Side-chain replacements in a minibinder against a DUF3383 domain-containing protein

The target is a DUF3383 domain-containing protein from Enterobacteriaceae.

Target sequence: MLCRRTFIDQVWINANLVIAYANLLTNNQSYPFNQNGYGAIQAATIDVANQALTFGAIQKGVVLDNAQIRIVNNTVGKDISATLYSEGWYLYIPTQTGAARLERQLQGAIFYWVDGGLIQSIAMSSTAIL

Starting binder sequence: SDDDDDDGERRLRLDMIMENLGDGRRQRVILDAIVKNLDEMEDAFFEYLDDLEDIMYEYLGDDEDDDEVIEELMDEFYKKLDDMFEKKRQ

Computed backbone of the complex, before any changes:
């Protein structure tokens, strides 16, 4: 049943994040690769994450497995364990390279969230004009 | 007979489904369509939602209560999609 609940939660989060980002990107012809553009993506993510927290798909205050945390921290390049514990989720947006900016792409973004003591992830990439 | 084989096969299938949802490939098709036009974005969304429905029936389809959950999720997603595109086309 834990795997079944995790699957349902991932489907819900997956679809709602895609809808939220599509709505954000189509409300603007473009947005800059800077703190304002990253802030808009973060704000859209917050709305989905708050709903998931409300119905329990995302959980705060969960002690996480050290092996999972190590893998996630290696990907992000810093320790996000305190944020995952206190907030239950974390949106990683890597610094976009000159190539990604030339192609106006958002590459390598990952949404992390805690469900039942496990860290789940959804990868996000877009060739949308940023 | 061998219940362990059934559990192993189900676990492997579940792992593959979870990996496909987490790798972002399906989402990328939608987000890439945004730069083209609203009709192509809507088509990509319908394909995405159809794929999600197929995956949910494959993963959850052993239980009649799961059919109700899948239908509720799909109704929610199609309603949100319809609302979004209605606003975009005003």
């Amino acid at each position: 049943m834990l795997c079944r609940r995790t699957f349902i939660d991932q489907v819900w989060i997956n679809a709602n994040l895609v809808i939220a980002y599509a709505n954000l990107l189509t409300n603007n012809q473009s947005y800059p690769f800077n703190q304002n553009g990253y802030g808009a993506i973060q704000a859209a993510t917050i709305d989905v994450a708050n709903q998931a927290l409300t119905f329990g798909a995302i959980q705060k205050g969960v002690v996480l497995d050290n092996a999972q945390i190590r893998i996630v921290n290696n990907t992000v390049g810093k320790d996000i364990s305190a944020t995952l514990y206190s907030e239950g989720w974390y949106l990683y947006i890597p610094t976009q390279t000159g190539a990604a900016r030339l192609e106006r792409q958002l590459q390598g973004a990952i949404f992390y969230w805690v469900d039942g003591g496990l860290i789940q992830s959804i990868a996000m990439s877009s060739t949308a004009i940023l | 007979s061998d219940d362990d084989d059934d559990d192993g096969e189900r676990r492997l299938r579940l792992d593959m489904i979870m990996e496909n949802l987490g790798d972002g490939r399906r989402q990328r098709v939608i987000l890439d369509a945004i730069v083209k036009n609203l009709d192509e974005m809507e088509d990509a969304f319908f394909e995405y939602l159809d794929d999600l429905e197929d995956i949910m029936y494959e993963y959850l389809g052993d239980d009649e209560d799961d059919d109700e959950v899948i239908e509720e999720l799909m109704d929610e997603f199609y309603k949100k999609l319809d609302d979004m595109f209605e606003k975009k086309r005003q």

All structures and effects on binding described here come from computed models of the complex, and none has been measured.

1. The predicted affinity conferred by changing binder methionine 84 to leucine trails that of the running best, which remains the starting design. In the binder's second helix, Met84 lies against target Ala22 and Asn23, whereas the shorter, branched leucine reaches only Asn23. Binder Lys88 loses a hydrogen bond to Asn23, and Met18 and Tyr59 lose contacts farther away. Methionine's reach may matter in this pose.

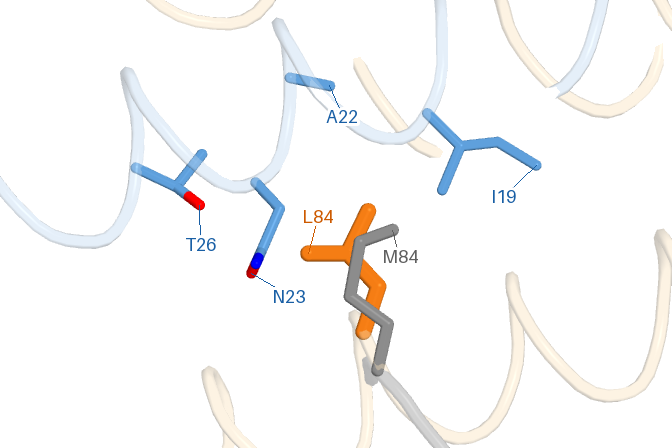
Methionine 84 to leucine beside target Ala22 and Asn23, with the old side chain gray, the new one orange and target residues blue. In every panel, a dashed line is a polar contact in that particular model; the text goes by what most predictions agree on, which may be fewer bonds.

2. For aspartate 63 to serine together with glutamate 76 to proline, the predicted effect on binding is strongly unfavorable, and neither is retained. Binder Asp63, in a loop, has no persistent target contact, while Glu76, in the second helix, hydrogen-bonds to target Trp12. The candidate cannot be placed reliably on the target. Proline would remove that bond and probably distort the helix, although the two replacements are not tested separately.

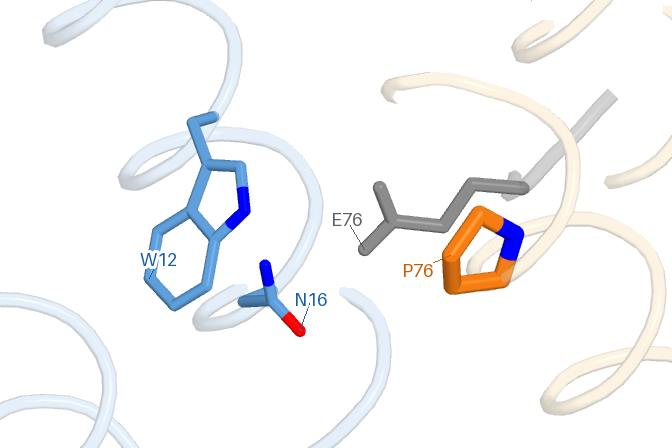
Glutamate 76 to proline, with target Trp12 and Asn16.

3. Consider phenylalanine 45 to leucine, which greatly improves predicted binding and gives a new running best. From the binder's first helix, Phe45 covers target Val18, Ile19 and Ala22; leucine touches only Ala22. The pose shifts, however, and the binder's first strand gains backbone hydrogen bonds from Arg13 to target Thr127 and from Asp15 to target Ser125, while binder Leu12 meets target Leu25. Some contacts of binder Met18 and Leu21 are lost. The smaller side chain plausibly lets the binder settle where its strand pairs more fully with the target's.

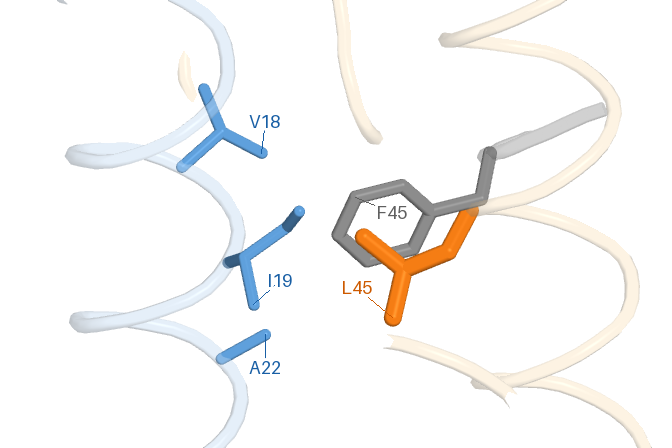
Phenylalanine 45 to leucine, with target Val18, Ile19 and Ala22.

4. The isoleucine 17 to phenylalanine variant brings neither gain nor loss in predicted binding and is set aside. Either residue, in the binder's first strand, forms a backbone hydrogen bond with target Ala123. That bond involves no side-chain atoms, which probably explains why a bulky ring makes so little difference.

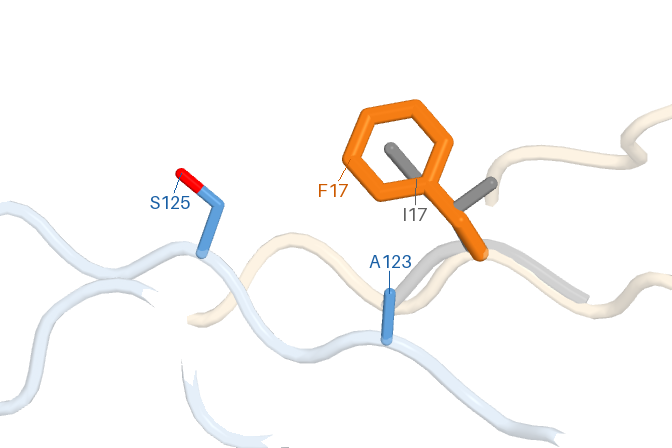
Isoleucine 17 to phenylalanine, with target Ala123 and Ser125.

5. Modelling indicates that glutamine 27 to leucine leaves the interface about as strong as before, so the running best stands. In the current pose, binder Gln27 only grazes target Phe7, and leucine rests more fully against it. An aliphatic side chain suits an aromatic neighbor, but the added contact evidently counts for little.

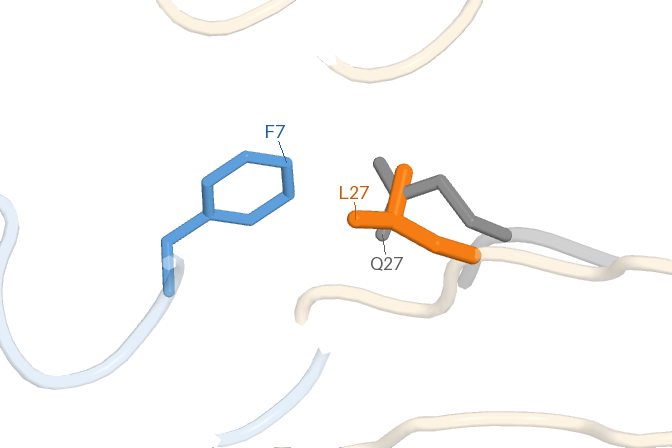
Glutamine 27 to leucine, with target Phe7.

6. The methionine 84 to histidine form of the binder is predicted to grip the target far less tightly and is discarded. Locally it appears richer: methionine touches target Asn23, while histidine contacts and hydrogen-bonds to both Asn23 and Thr26. Yet the pose shifts, and the first-strand contacts gained with Leu45, those of binder Leu12, Arg13 and Asp15, disappear. The new polar bonds, even with an added contact between binder Lys80 and target Ile19, seem poor compensation for the strand pairing.

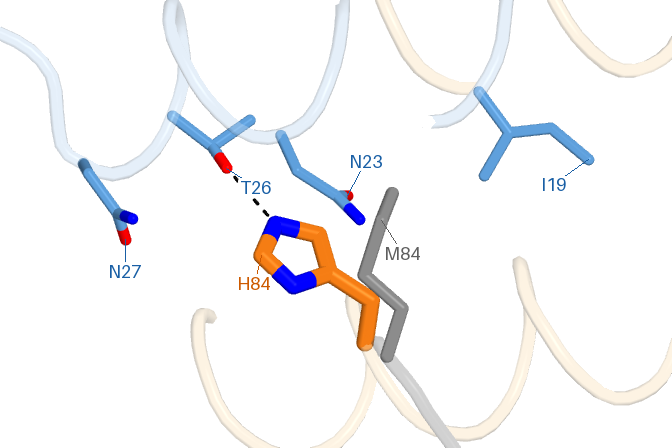
Methionine 84 to histidine, with target Ile19, Asn23, Thr26 and Asn27.

7. The expected affinity with arginine 10 to serine roughly equals that of the running best, which is unchanged. Binder Arg10, in the loop before the first strand, touches target Gln29 and lies near the similarly charged Arg104. Serine merely brushes target Ile129 and Leu130. Relief of repulsion may offset the lost contact, or both may be minor.

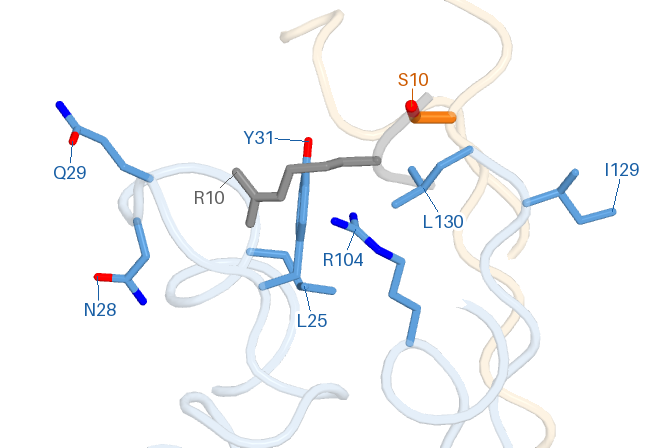
Arginine 10 to serine, with target residues including Gln29, Arg104, Ile129 and Leu130.

8. For isoleucine 17 to threonine, the computed effect on binding is essentially null, and isoleucine stays. The backbone bond to target Ala123 again survives. Binder Glu19 trades a backbone hydrogen bond with target Gln10 for one with Ser121, and binder Tyr59 leaves target Leu2. Since aliphatic, aromatic and small polar residues all serve, position 17 appears to contribute mainly through its backbone.

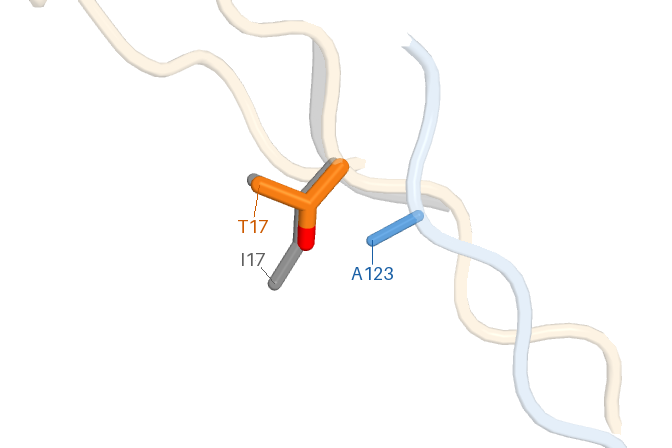
Isoleucine 17 to threonine, with target Ala123.

9. Consider asparagine 20 to leucine, which worsens predicted binding and is not carried forward. Asn20, at the end of the binder's first strand, touches target Leu2, but leucine finds no lasting partner. The pose shifts, bringing binder Ile34 onto target Leu25 while removing the contacts of binder Leu12, Arg13 and Asp15. Asparagine readily adopts turn conformations and may help position the strand, though the contacts do not establish this.

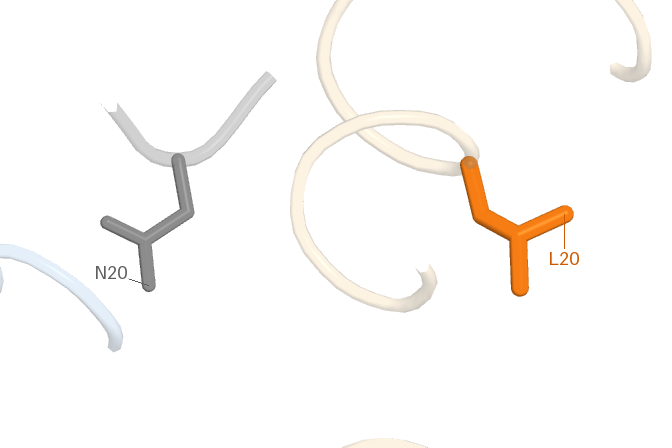
Asparagine 20 to leucine, with the old binder laid onto the new pose and no target residue near enough to draw.

10. The lysine 80 to histidine variant is predicted to bind much more weakly and is dropped. In the binder's second helix, both residues hydrogen-bond to target Asn16. Histidine also touches target Ile19, and binder Glu76 gains contact with target Trp12. Elsewhere, binder Leu12, Leu31 and Tyr59 lose hydrophobic contacts with target Leu25, Val18 and Leu2, respectively. A rigid ring may fit less easily than a flexible chain, but the local contacts do not account for so large a decline.

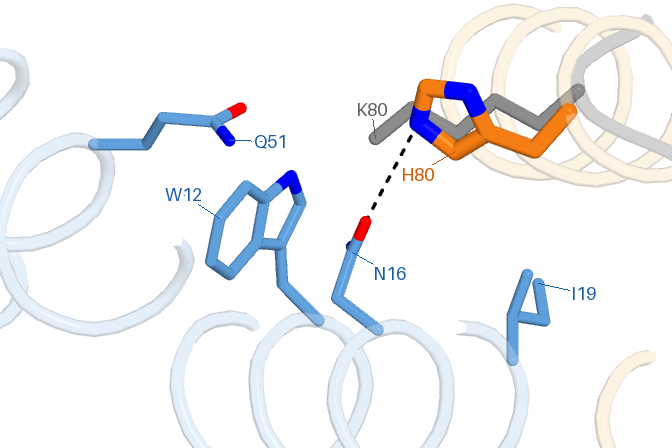
Lysine 80 to histidine, with target Trp12, Asn16, Ile19 and Gln51.

11. In the model, aspartate 6 to glutamate combined with valine 35 to isoleucine leaves the strength of the interface intact, and the pair is not adopted. Both sit in binder loops. Asp6 makes no regular contact, and glutamate only skims target Arg104. Val35 lies against target Leu25 and Thr26, whereas isoleucine meets Tyr31 instead. These conservative replacements seem to exchange peripheral contacts of similar worth.

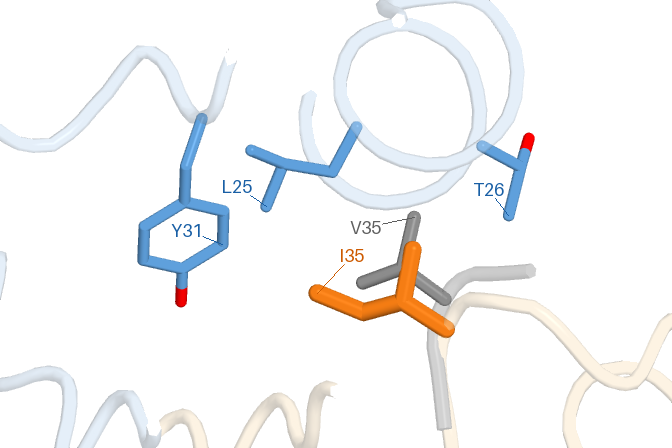
Valine 35 to isoleucine, with target Leu25, Thr26 and Tyr31.

12. The arginine 13 to phenylalanine form is expected to hold the target less tightly, so arginine is kept. Binder Arg13 pairs through its backbone with target Thr127, but phenylalanine has no stable contact. As the pose shifts, binder Leu12, Asp15 and Met16 also lose contacts, while Leu31, Ile34 and Lys80 gain others. A large hydrophobic residue may favor a different placement of the strand. Unlike position 17, this backbone-bonded site is sensitive to its side chain.

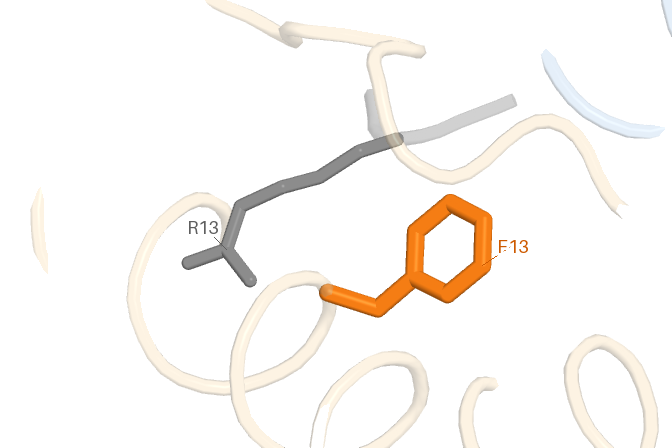
Arginine 13 to phenylalanine, with the old binder laid onto the new pose and no target residue within drawing range.

13. The predicted affinity conferred by leucine 21 to glycine with methionine 84 to leucine exceeds that of the running best, and both are carried forward. Binder Leu21, in the loop after the first strand, touches target Gln68 and Ile119; glycine just grazes Met1 and Leu2. Position 84 keeps its contact with target Asn23. Binder Leu60 and Asp66 gain contacts with target Ile8 and Arg4, while binder Asn20 leaves target Leu2 and Tyr48 loses hydrogen bonds to the target backbone. Glycine may relax the loop, but neither replacement is isolated on this background. Leu84 alone was unfavorable in the starting design, so its effect may depend on the pose or on its partner replacement.

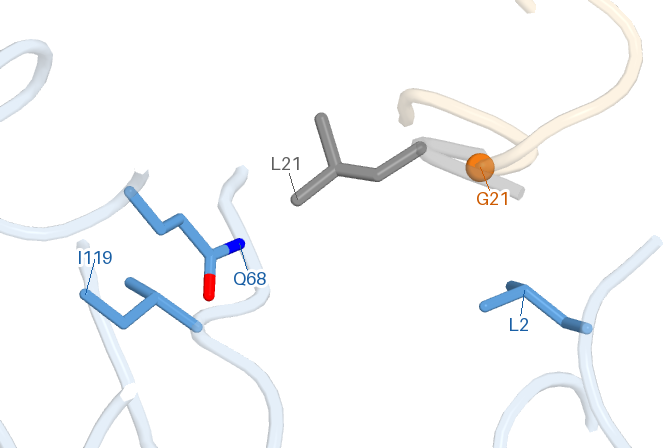
Leucine 21 to glycine, with target Leu2, Gln68 and Ile119.

14. Aspartate 65 to glutamate has a negligible predicted effect on binding and is not kept. At the start of the binder's second helix, Asp65 does not engage the target, and the longer glutamate only just reaches target Arg4. Binder Leu45 gains a contact, while Leu14 and Met16 lose some. Another acid may add little because binder Asp63 and Asp66 already form salt bridges with Arg4.

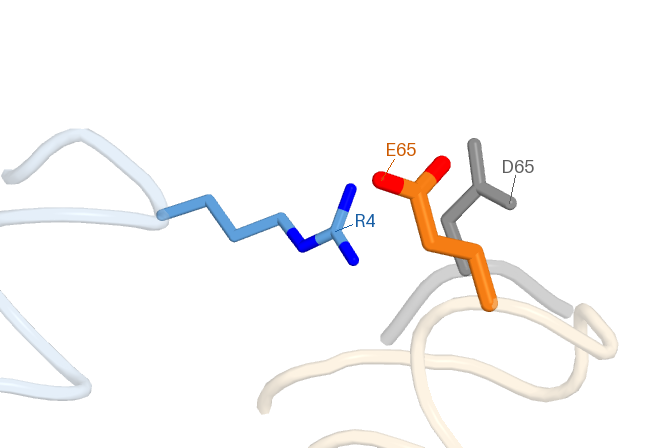
Aspartate 65 to glutamate, with target Arg4.

15. Consider arginine 10 to lysine, which leaves predicted binding much as it is and does not displace the running best. Binder Arg10 lies near target Arg104, while lysine lightly touches Ile129. Binder Gly21 gains backbone hydrogen bonds to target Gln68 and Gln120, but binder Leu14, Tyr59 and Asp66 each lose an interaction. Together with the serine candidate, this suggests that charge at position 10 matters little.

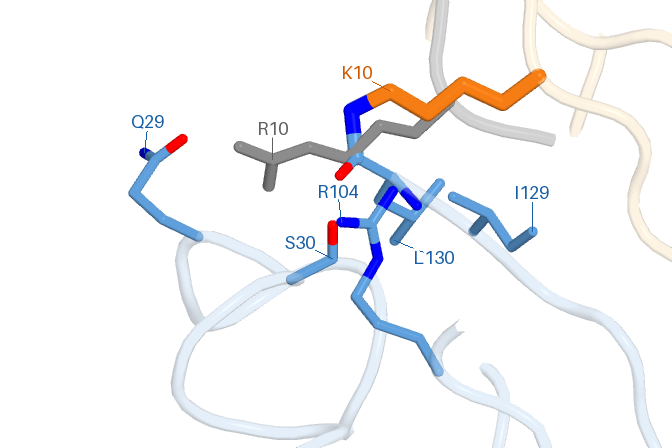
Arginine 10 to lysine, with target residues including Arg104 and Ile129.

16. The variant combining leucine 12 to threonine and leucine 52 to phenylalanine binds worse in prediction and is dropped. In the binder's first strand, Thr12 preserves the contact with target Leu25 and adds a hydrogen bond to Ser126. In the first helix, Phe52 keeps target Val11 and Ala15 and also reaches Asn14. However, binder Met16 parts from target Leu17, and binder Leu81 from target Ile19. The larger ring might hold the surfaces apart, or threonine might cover Leu25 less well; the candidate cannot distinguish these explanations.

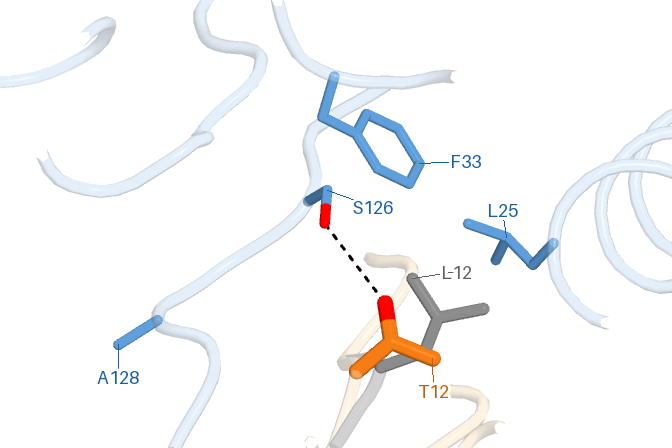
Leucine 12 to threonine, with target Leu25, Phe33, Ser126 and Ala128.

17. Modelling suggests that methionine 56 to leucine with tyrosine 59 to alanine leaves the interface about equally strong, and the running best stands. Both lie in the binder's first helix. Leu56 preserves the contacts with target Phe7 and Val11. Ala59 still touches Phe7 but gives up tyrosine's contact with Met1 and its hydrogen bond to the Leu2 backbone. Elsewhere, binder Asn20, Gly21 and Met41 gain interactions, while Leu14, Met16 and Asp66 lose some. Keeping Phe7 covered may matter more than holding the target's amino terminus.

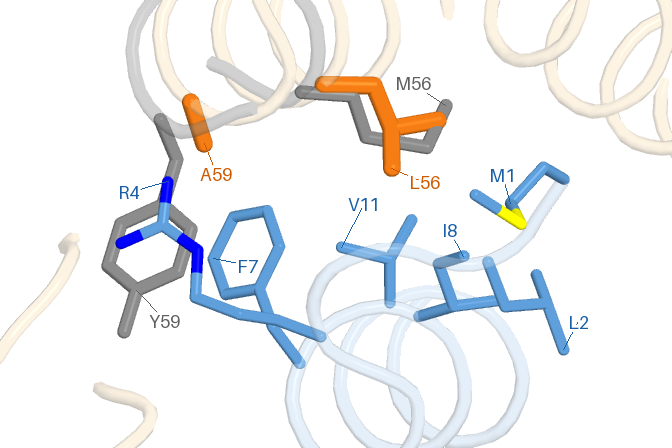
Methionine 56 to leucine and tyrosine 59 to alanine, with target Met1, Leu2, Arg4, Phe7, Ile8 and Val11.

The best design overall is candidate 13, which carries phenylalanine 45 to leucine, leucine 21 to glycine and methionine 84 to leucine. Its interface is modelled with confidence, and it is predicted to bind far better than the starting design.

Final binder sequence: SDDDDDDGERRLRLDMIMENGGDGRRQRVILDAIVKNLDEMEDALFEYLDDLEDIMYEYLGDDEDDDEVIEELMDEFYKKLDDLFEKKRQ

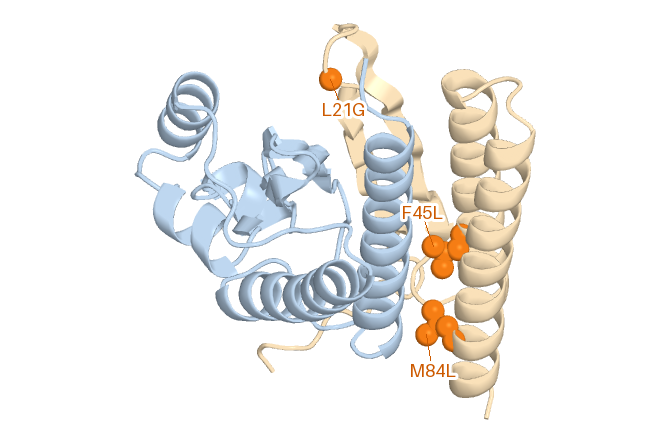
The final complex, with the target pale blue, the binder pale orange and side chains that differ from the start as orange spheres.

The predictions favor a binder that pairs with the target's strand while covering the adjacent helix. Binder Arg11, Arg13, Asp15 and Ile17 bond through their backbones to target Ile129, Thr127, Ser125 and Ala123. Between and beside them, hydrophobic Leu12, Leu14, Met16 and Met18 face target residues including Leu25, Tyr21, Leu17 and Val11.

Along the target helix, the models favor nonpolar side chains of moderate size: binder Leu45 against Ala22, Leu52 against Val11 and Ala15, methionine or leucine at 56 against Phe7, Leu60 and Leu73 against Ile8, and Leu81 against Ile19. Binder Tyr48 and Phe77 add aromatic cover. Polar partners line the margins, with binder Asp63 and Asp66 at target Arg4, Glu76 at Trp12, Lys80 at Asn16, and Lys88 at Asn23, Thr26 and Asn27. Glycine 21 and leucine 84 are favored as a pair, and positions 10, 17, 27 and 65 tolerate the replacements tried.

The predictions disfavor phenylalanine at binder positions 13 and 45, leucine at 20, histidine at 80 or 84, Thr12 combined with Phe52, and probably proline within the second helix. Above all, they weigh against extra local contacts that come at the expense of the strand pairing or the hydrophobic contacts around it.